# A nanobody against a bacterial Knr4/Smi1-like domain-containing protein

The target, a bacterial Knr4/Smi1-like domain-containing protein: MVFRKSVVVLARHLCRALCEEIIVKNIEDYIGGKLPSSYKQFLESHNERPQNDVVVLYLIDELIERNKTYETTKYAPGYINIGDDSGGSAFLLKLGENDPPVHVVGHGSMDPKYMELVSDSFIEWLKSGCKYDQ

The starting nanobody, numbered sequentially along its chain: DVQLQESGGGSVQAGGSLTLSCTASGLDVNKYWLGWYRQAPGKERELIATIFNDFPPIYKDSVQGRFIITRDNTGDNTKSTVTLQMNRLKPEDTAVYYCNTFDRDRRSDTWGQGTRVTVSS

Here is the predicted structure of the unmutated complex.
Amino acid sequence: MVFRKSVVVLARHLCRALCEEIIVKNIEDYIGGKLPSSYKQFLESHNERPQNDVVVLYLIDELIERNKTYETTKYAPGYINIGDDSGGSAFLLKLGENDPPVHVVGHGSMDPKYMELVSDSFIEWLKSGCKYDQ
Amino acid sequence: DVQLQESGGGSVQAGGSLTLSCTASGLDVNKYWLGWYRQAPGKERELIATIFNDFPPIYKDSVQGRFIITRDNTGDNTKSTVTLQMNRLKPEDTAVYYCNTFDRDRRSDTWGQGTRVTVSS
């Protein structure tokens, strides 16, 4: 009885992990680069959302649609838009790095030359509760 | 609360290796971020390697391929030894190295006392 429940729980975790792996690959194919290792871990960890009323981080299944909407591949190639502040600012991570800095830019431009540094590390930013001082 | 005990620092010539050790006790260590930070003279403290649960370790790009973080837990996960193997050391790796745990629920860090590593050219 107990062992059968344990097997079901393990099987559900394996199925979820495989589905997330496929979704991550689809995102990387769309965005044209490898997601940061720290960001992939965040997406797979469940319930690591920031306790912050200002910053909204996108769910894994929203990423392609959100990045299409703001045309990230056109205006900020080599980056992925991971969230926004609901007030016209987008948060970006550079692709291909393990734990890149977090930058912010206005949705109206999405131009890398106007990016401002928010944190030297995505992990450190998560630890801060995604602190963002507009 | 969590107790951290660090060891293994010292001086080495460039190209050499050192191993740092940190024993974490007093909690279920699988539920916390475990990692190593370093602070070079005149620089900010930076995260260089971390382990969370069963996920692959995450390394800062500057140490990727040279440093290896590993974890060995007791069977009940109340004590964990986290090891940082540092290979092909460079003078820019000279720093004080800190073991760290982060409690995700309380959003608070626990820090080791710091272990000096000096790499001479």

All structures and changes in binding described here were computed predictions, not measurements.

## CDR3 and CDR2 against the target's helices

In the first round, Phe102Leu, Arg104Val and Asp109Ala in the binder's CDR3 were predicted to be highly detrimental to binding relative to the starting design, which served as the reference. Phe102 had rested against target Lys127, Arg104 had met target Glu48, and Asp109 had grazed Lys127. The variant could not be placed reliably on the target. An aromatic ring and two charges had gone at once, so no single loss could be blamed.

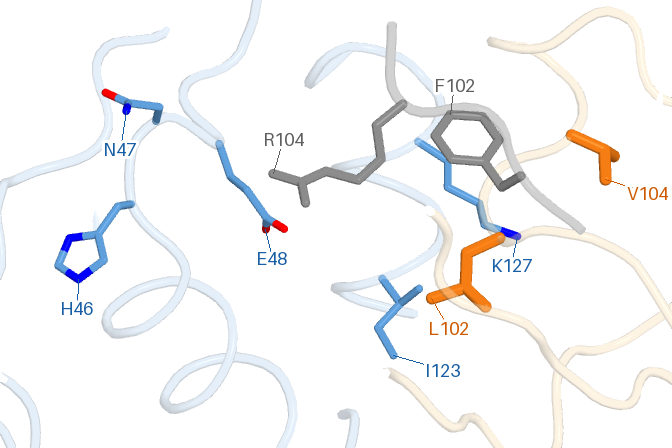
Phe102Leu and Arg104Val overlaid on the reference pose, with old side chains in gray, new ones in orange, and target residues including Glu48 and Lys127 in blue. Throughout, dashed lines are the polar contacts of just the one model drawn; the text goes by what most predictions agree on, which may be fewer bonds.

The variant carrying Ile58Pro and Asp109Pro was expected to associate far less readily than the reference. Ile58, in CDR2, had lain against the target's helical residues Ser38, Gln41 and Ile123. Proline restricts the backbone and lacks an amide hydrogen, so either substitution might have distorted its loop, but no dependable pose emerged to show this.

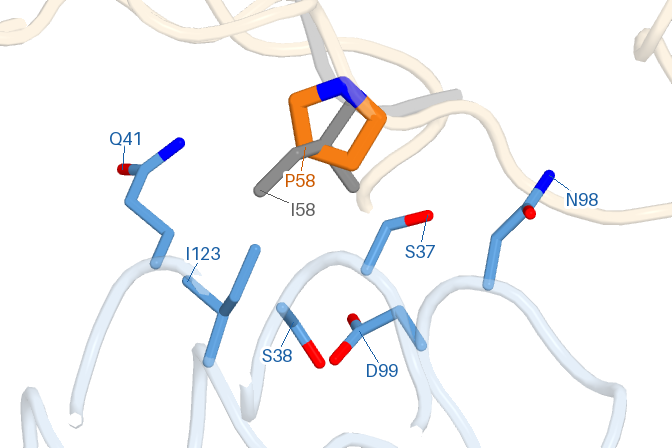
Ile58Pro overlaid on the reference pose, near target Ser38, Gln41 and Ile123.

With Ile58Asn alone, modelled binding became much worse, and the binder's placement was uncertain. Asparagine is close to isoleucine in size but carries a polar amide. The result suggested that the patch around target Ile123 needed a nonpolar partner.

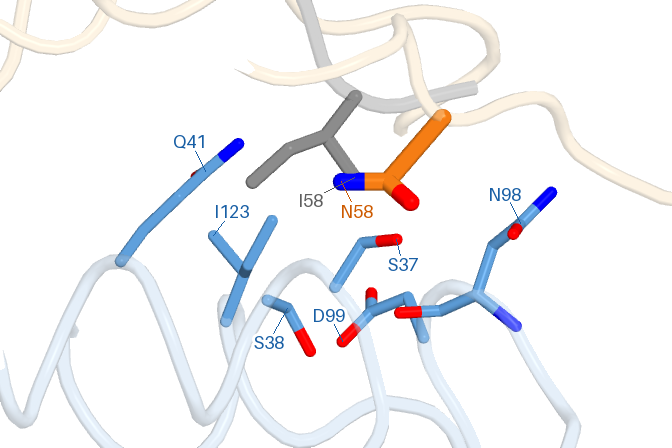
Ile58Asn beside target Ser38, Gln41 and Ile123.

With Phe102Gln, the binder ranked far below the reference in predicted binding, and had no convincing pose. A phenyl ring offers a broad face to the methylene chain and charged tip of a lysine. A flexible, polar glutamine probably could not provide that surface for target Lys127.

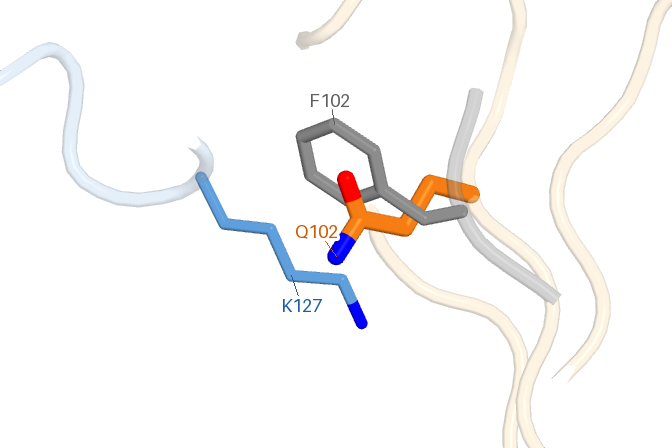
Phe102Gln overlaid on the reference pose, beside target Lys127.

Phe55Ala in CDR2 and Asp109Trp in CDR3 were together predicted to be severely detrimental. The first removed a ring that had leaned on target Gln41 and Ser45, while the second put a bulky indole where aspartate had only skimmed target Lys127. The model settled on no clear arrangement, and the two effects could not be separated.

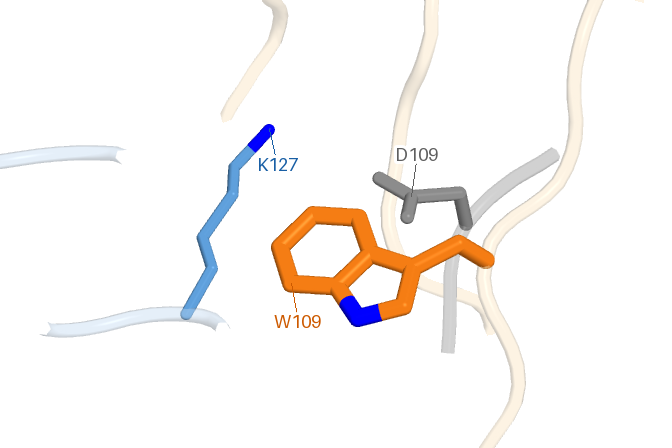
Asp109Trp overlaid on the reference pose, beside target Lys127.

The variant with Phe102Ile and Arg107Tyr, both in CDR3, was computed to associate much less readily than the reference. Arg107 had formed hydrogen bonds to the backbone of target Leu126 and Lys127, a task well suited to a guanidinium group. That group and the Phe102 ring were lost together, and no trustworthy pose remained to show which mattered more.

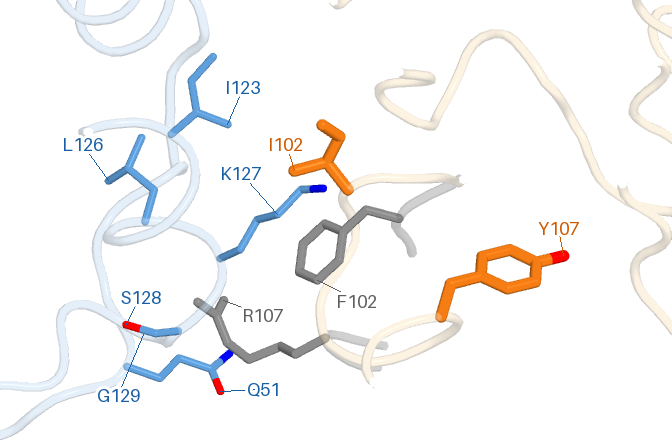
Phe102Ile and Arg107Tyr overlaid on the reference pose, near target Ile123, Leu126 and Lys127.

With Arg104Thr, predicted binding got worse, though less sharply than in the preceding rounds. The long, positive arginine had reached target Glu48, which a short, neutral threonine would be less able to do. This remained an inference, because the variant's position on the target was unresolved.

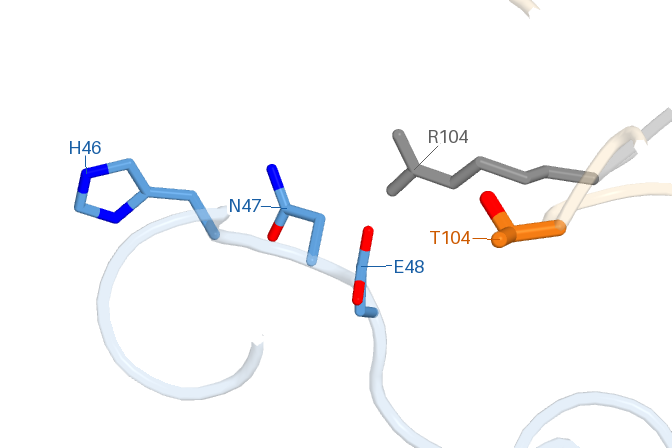
Arg104Thr overlaid on the reference pose, near target His46, Asn47 and Glu48.

Phe102Tyr placed the binder far below the reference in the predictions, without a reliable pose. Tyrosine kept the ring that had met target Lys127 and added only a hydroxyl, so aromatic character alone was insufficient. Taken with Phe102Gln, this suggested a site sensitive to added polarity or altered shape.

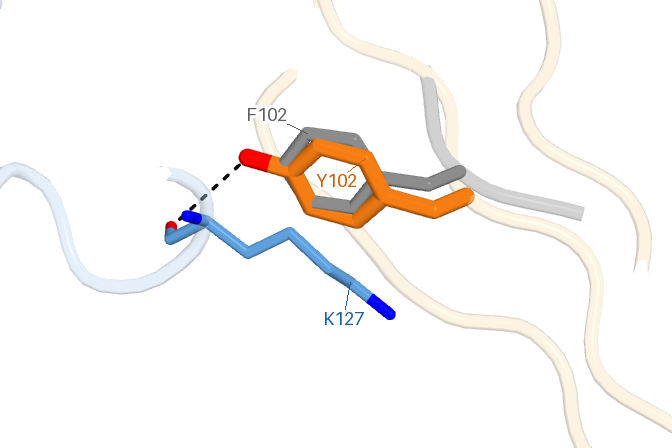
Phe102Tyr beside target Lys127.

## Around target Gln41, Asn98 and Lys127

Phe52Ser and Tyr59Trp, both in CDR2, were predicted to harm binding greatly. Phe52 had only brushed target Gln41, and Tyr59 had used its backbone to hydrogen-bond to Asn98 in a target loop. These contacts did not readily explain the large loss or the lack of a definite pose. Either side chain may have helped to shape the binder itself.

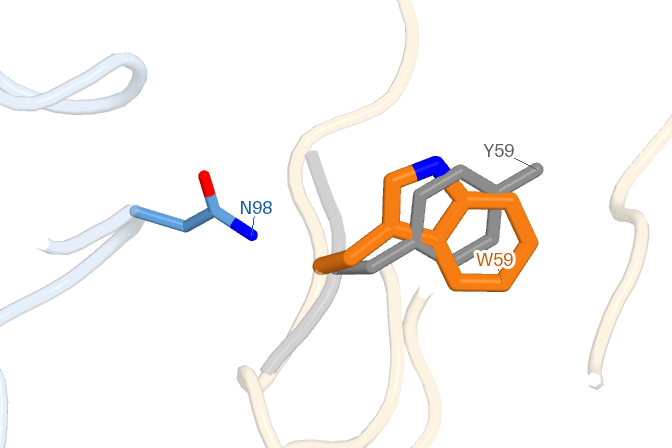
Tyr59Trp overlaid on the reference pose, beside target Asn98.

The Asn100Gly variant was expected to associate far less readily than the reference. Asn100, in CDR3, had made a hydrogen bond to target Lys127. Glycine removed the amide side chain and may also have loosened the loop, and the resulting complex could not be modelled with confidence.

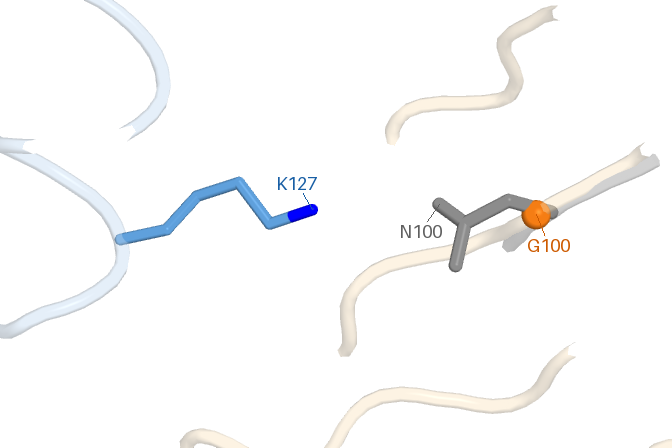
Asn100Gly beside target Lys127.

With Phe55Lys, predicted binding improved, and this variant became the reference. Phenylalanine had touched target Gln41 and Ser45, whereas lysine kept only the contact with Gln41, so the gain was not explained by any new contact. Lysine can pack through its methylene chain while its tip stays hydrated, and its charge may have suited a polar surface near target Glu44.

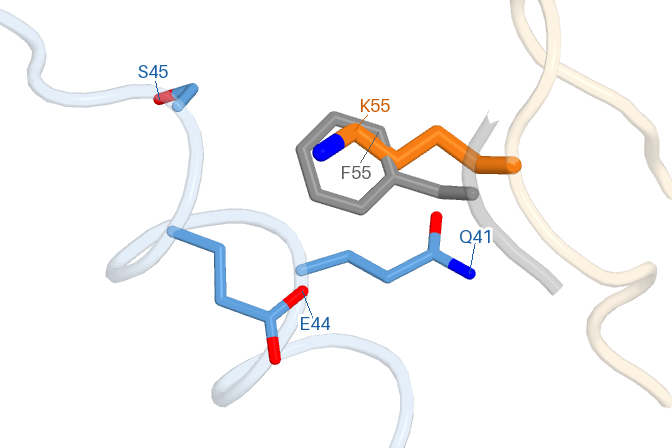
Phe55Lys near target Gln41, Glu44 and Ser45.

Relative to this new reference, Pro56Gly, Tyr59Trp and Arg107Ser were computed to be strongly detrimental. The backbones of Pro56 and Tyr59 in CDR2 had bonded to target Gln41 and Asn98, respectively, while Arg107 by then only skirted the target from Leu126 to Gly129. No credible pose was found. Tyr59Trp had again accompanied a large loss, but had not been tested alone.

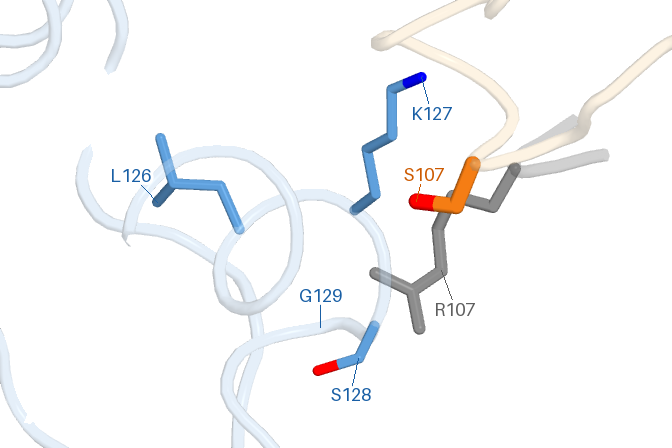
Arg107Ser beside target Leu126, Lys127, Ser128 and Gly129.

The variant with Tyr59Leu and Arg107Tyr was predicted to associate about as readily as the reference, and was not carried forward. Leu59 preserved the backbone hydrogen bond to target Asn98, which therefore did not require an aromatic side chain. Tyr107 lay against target Lys127 and Gly129, and binder Asn100 regained a hydrogen bond to Lys127. These added contacts brought no net advantage.

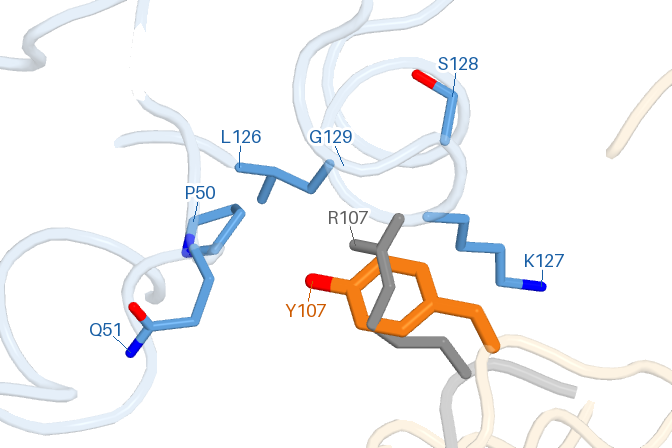
Arg107Tyr near target Gln51, Lys127 and Gly129.

## The CDR loops and the rim of the interface

With Tyr32Asn, Pro56Ala and Asp109Glu, the binder ranked above the reference in predicted binding, and all three substitutions were kept. Position 32, in CDR1, had no lasting target contact before or after. Ala56 retained the backbone hydrogen bond to target Gln41, and the longer Glu109 just reached target Lys127, with which Asp109 had lost steady contact. Binder Phe52 also came to rest on target Glu48. Charge attraction or a small adjustment of CDR2 could have contributed, but neither was isolated.

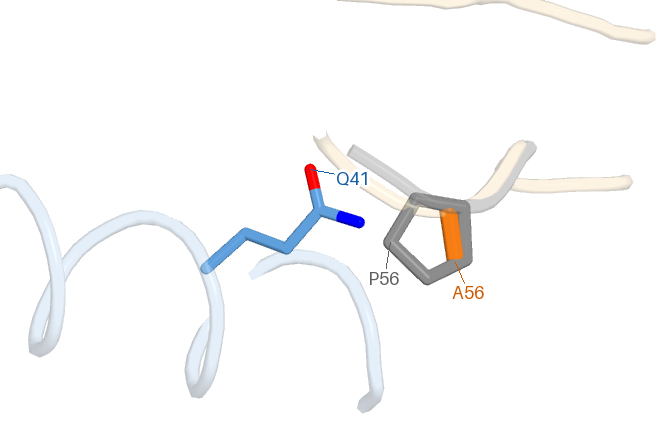
Pro56Ala beside target Gln41.

Arg107Val was predicted to be highly detrimental. In the updated reference, Arg107 again bonded to the backbone of target Leu126 and Lys127, whereas valine, short and without side-chain donors, scarcely reached Lys127. Elsewhere, binder Phe52 left target Glu48, framework Lys60 lost its hydrogen bond to the backbone of target Asp120, and binder Asp105 approached the like-charged Glu48. These scattered changes suggested that the arginine had helped to orient the whole binder.

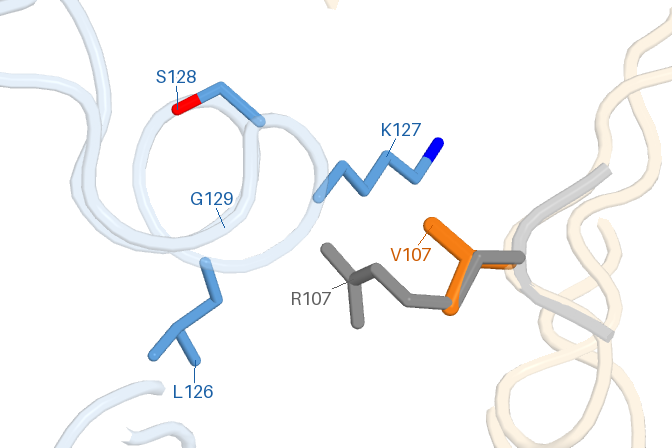
Arg107Val beside target Leu126, Lys127, Ser128 and Gly129.

The variant combining Phe52Tyr and Ile58Arg was expected to associate much less readily than the reference, and could not be positioned with any certainty. Phe52 had met target Glu48, and Ile58 had nestled among target Ser37, Ser38, Gln41 and Ile123. A long, charged arginine probably fitted that site poorly, in keeping with Ile58Asn, although the new hydroxyl at position 52 may have shared responsibility.

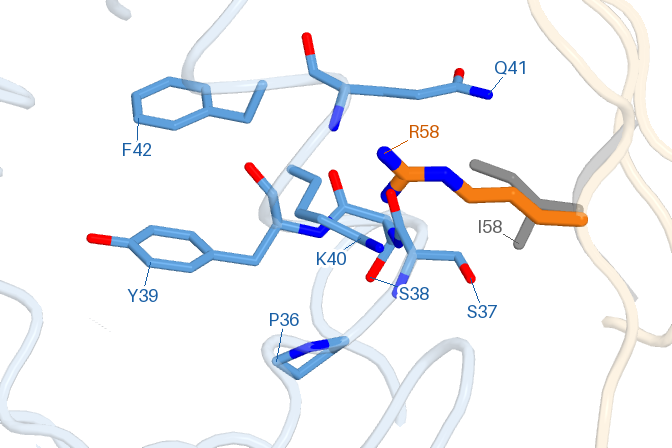
Ile58Arg overlaid on the reference pose, near target Ser37, Ser38 and Gln41.

With Lys31Asn in CDR1 and Asn53Gly in CDR2, modelled binding got better, and the variant became the reference. Neither position held a steady target contact before or after. Target Glu48 actually lost both its packing with binder Phe52 and a salt bridge with binder Arg104, so the contacts did not account for the gain. An indirect effect on loop shape was possible, since glycine permits unusual backbone angles.

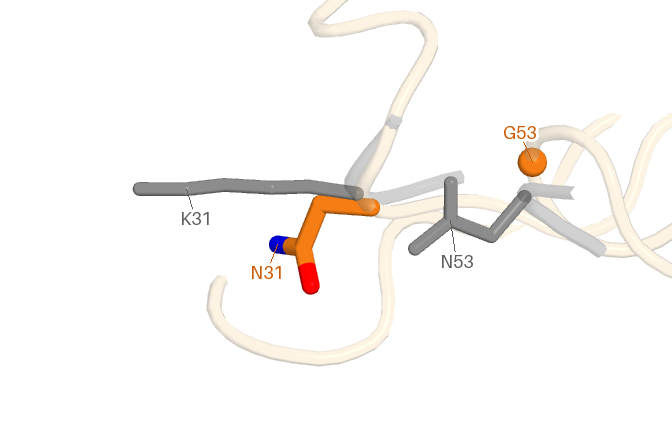
Lys31Asn and Asn53Gly, with no target residue close enough to be drawn.

With Lys55Leu and Arg107Gly, the binder was predicted to rank below the reference, and neither substitution was kept. Leu55 still lay against target Gln41 but lacked lysine's charge, while Gly107 made no persistent contact in place of arginine's hydrogen bonds to the target backbone. Losing those bonds was a plausible cause, though the change at position 55 could not be excluded.

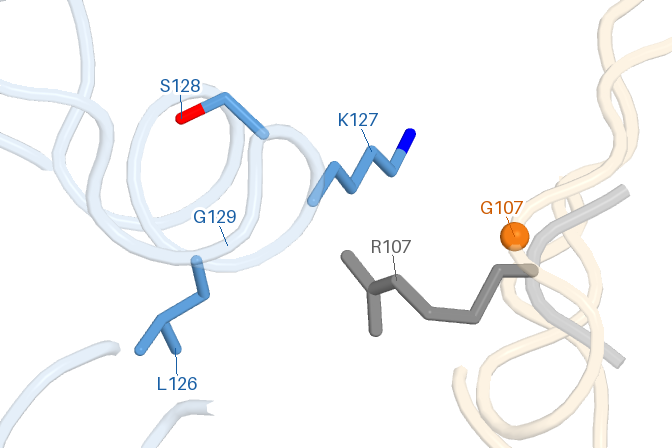
Arg107Gly beside target Leu126, Lys127, Ser128 and Gly129.

## The interface as a whole

The best design overall: DVQLQESGGGSVQAGGSLTLSCTASGLDVNNNWLGWYRQAPGKERELIATIFGDKAPIYKDSVQGRFIITRDNTGDNTKSTVTLQMNRLKPEDTAVYYCNTFDRDRRSETWGQGTRVTVSS

It carried Lys31Asn, Tyr32Asn, Asn53Gly, Phe55Lys, Pro56Ala and Asp109Glu. Its predicted binding was far better than that of the starting design, and its interface was modelled with confidence.

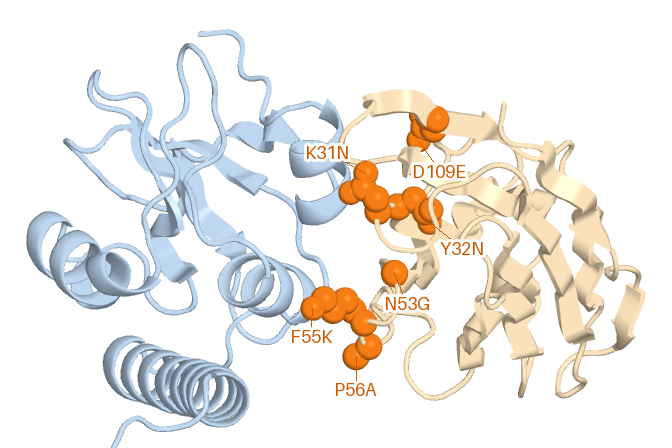
The whole final complex, with the target in pale blue, the binder in pale orange, and side chains that differ from the start as orange spheres.

The predictions favored a binder that covered target Ile123 and Lys127 with nonpolar surface and surrounded them with hydrogen bonds. Binder Trp33, Leu47 and Ile58 gathered on Ile123, while Trp33 and Phe102 lay against Lys127. From the framework, Tyr37 bonded to target Glu124 and Lys127, Asp61 and Gln64 to target Asn98, and Lys60 to the backbone of target Asp99 and Asp120. Trp33 and these framework residues were never varied, so their importance rested on the modelled contacts alone.

Among the binder positions tested, the predictions favored isoleucine at 58, phenylalanine at 102, and lysine over phenylalanine at 55. Position 107 appeared to need a side chain large enough to engage the target around Lys127: arginine served, and tyrosine was tolerated alongside Tyr59Leu. Positions 56 and 59 bonded through their backbones and accepted some change. The substitutions to avoid were polar residues at 58 or 102, even tyrosine at the latter, and small residues at 107. Glycine at 100 and threonine at 104 were also disfavored in the starting design, although neither position held a steady contact in the final complex.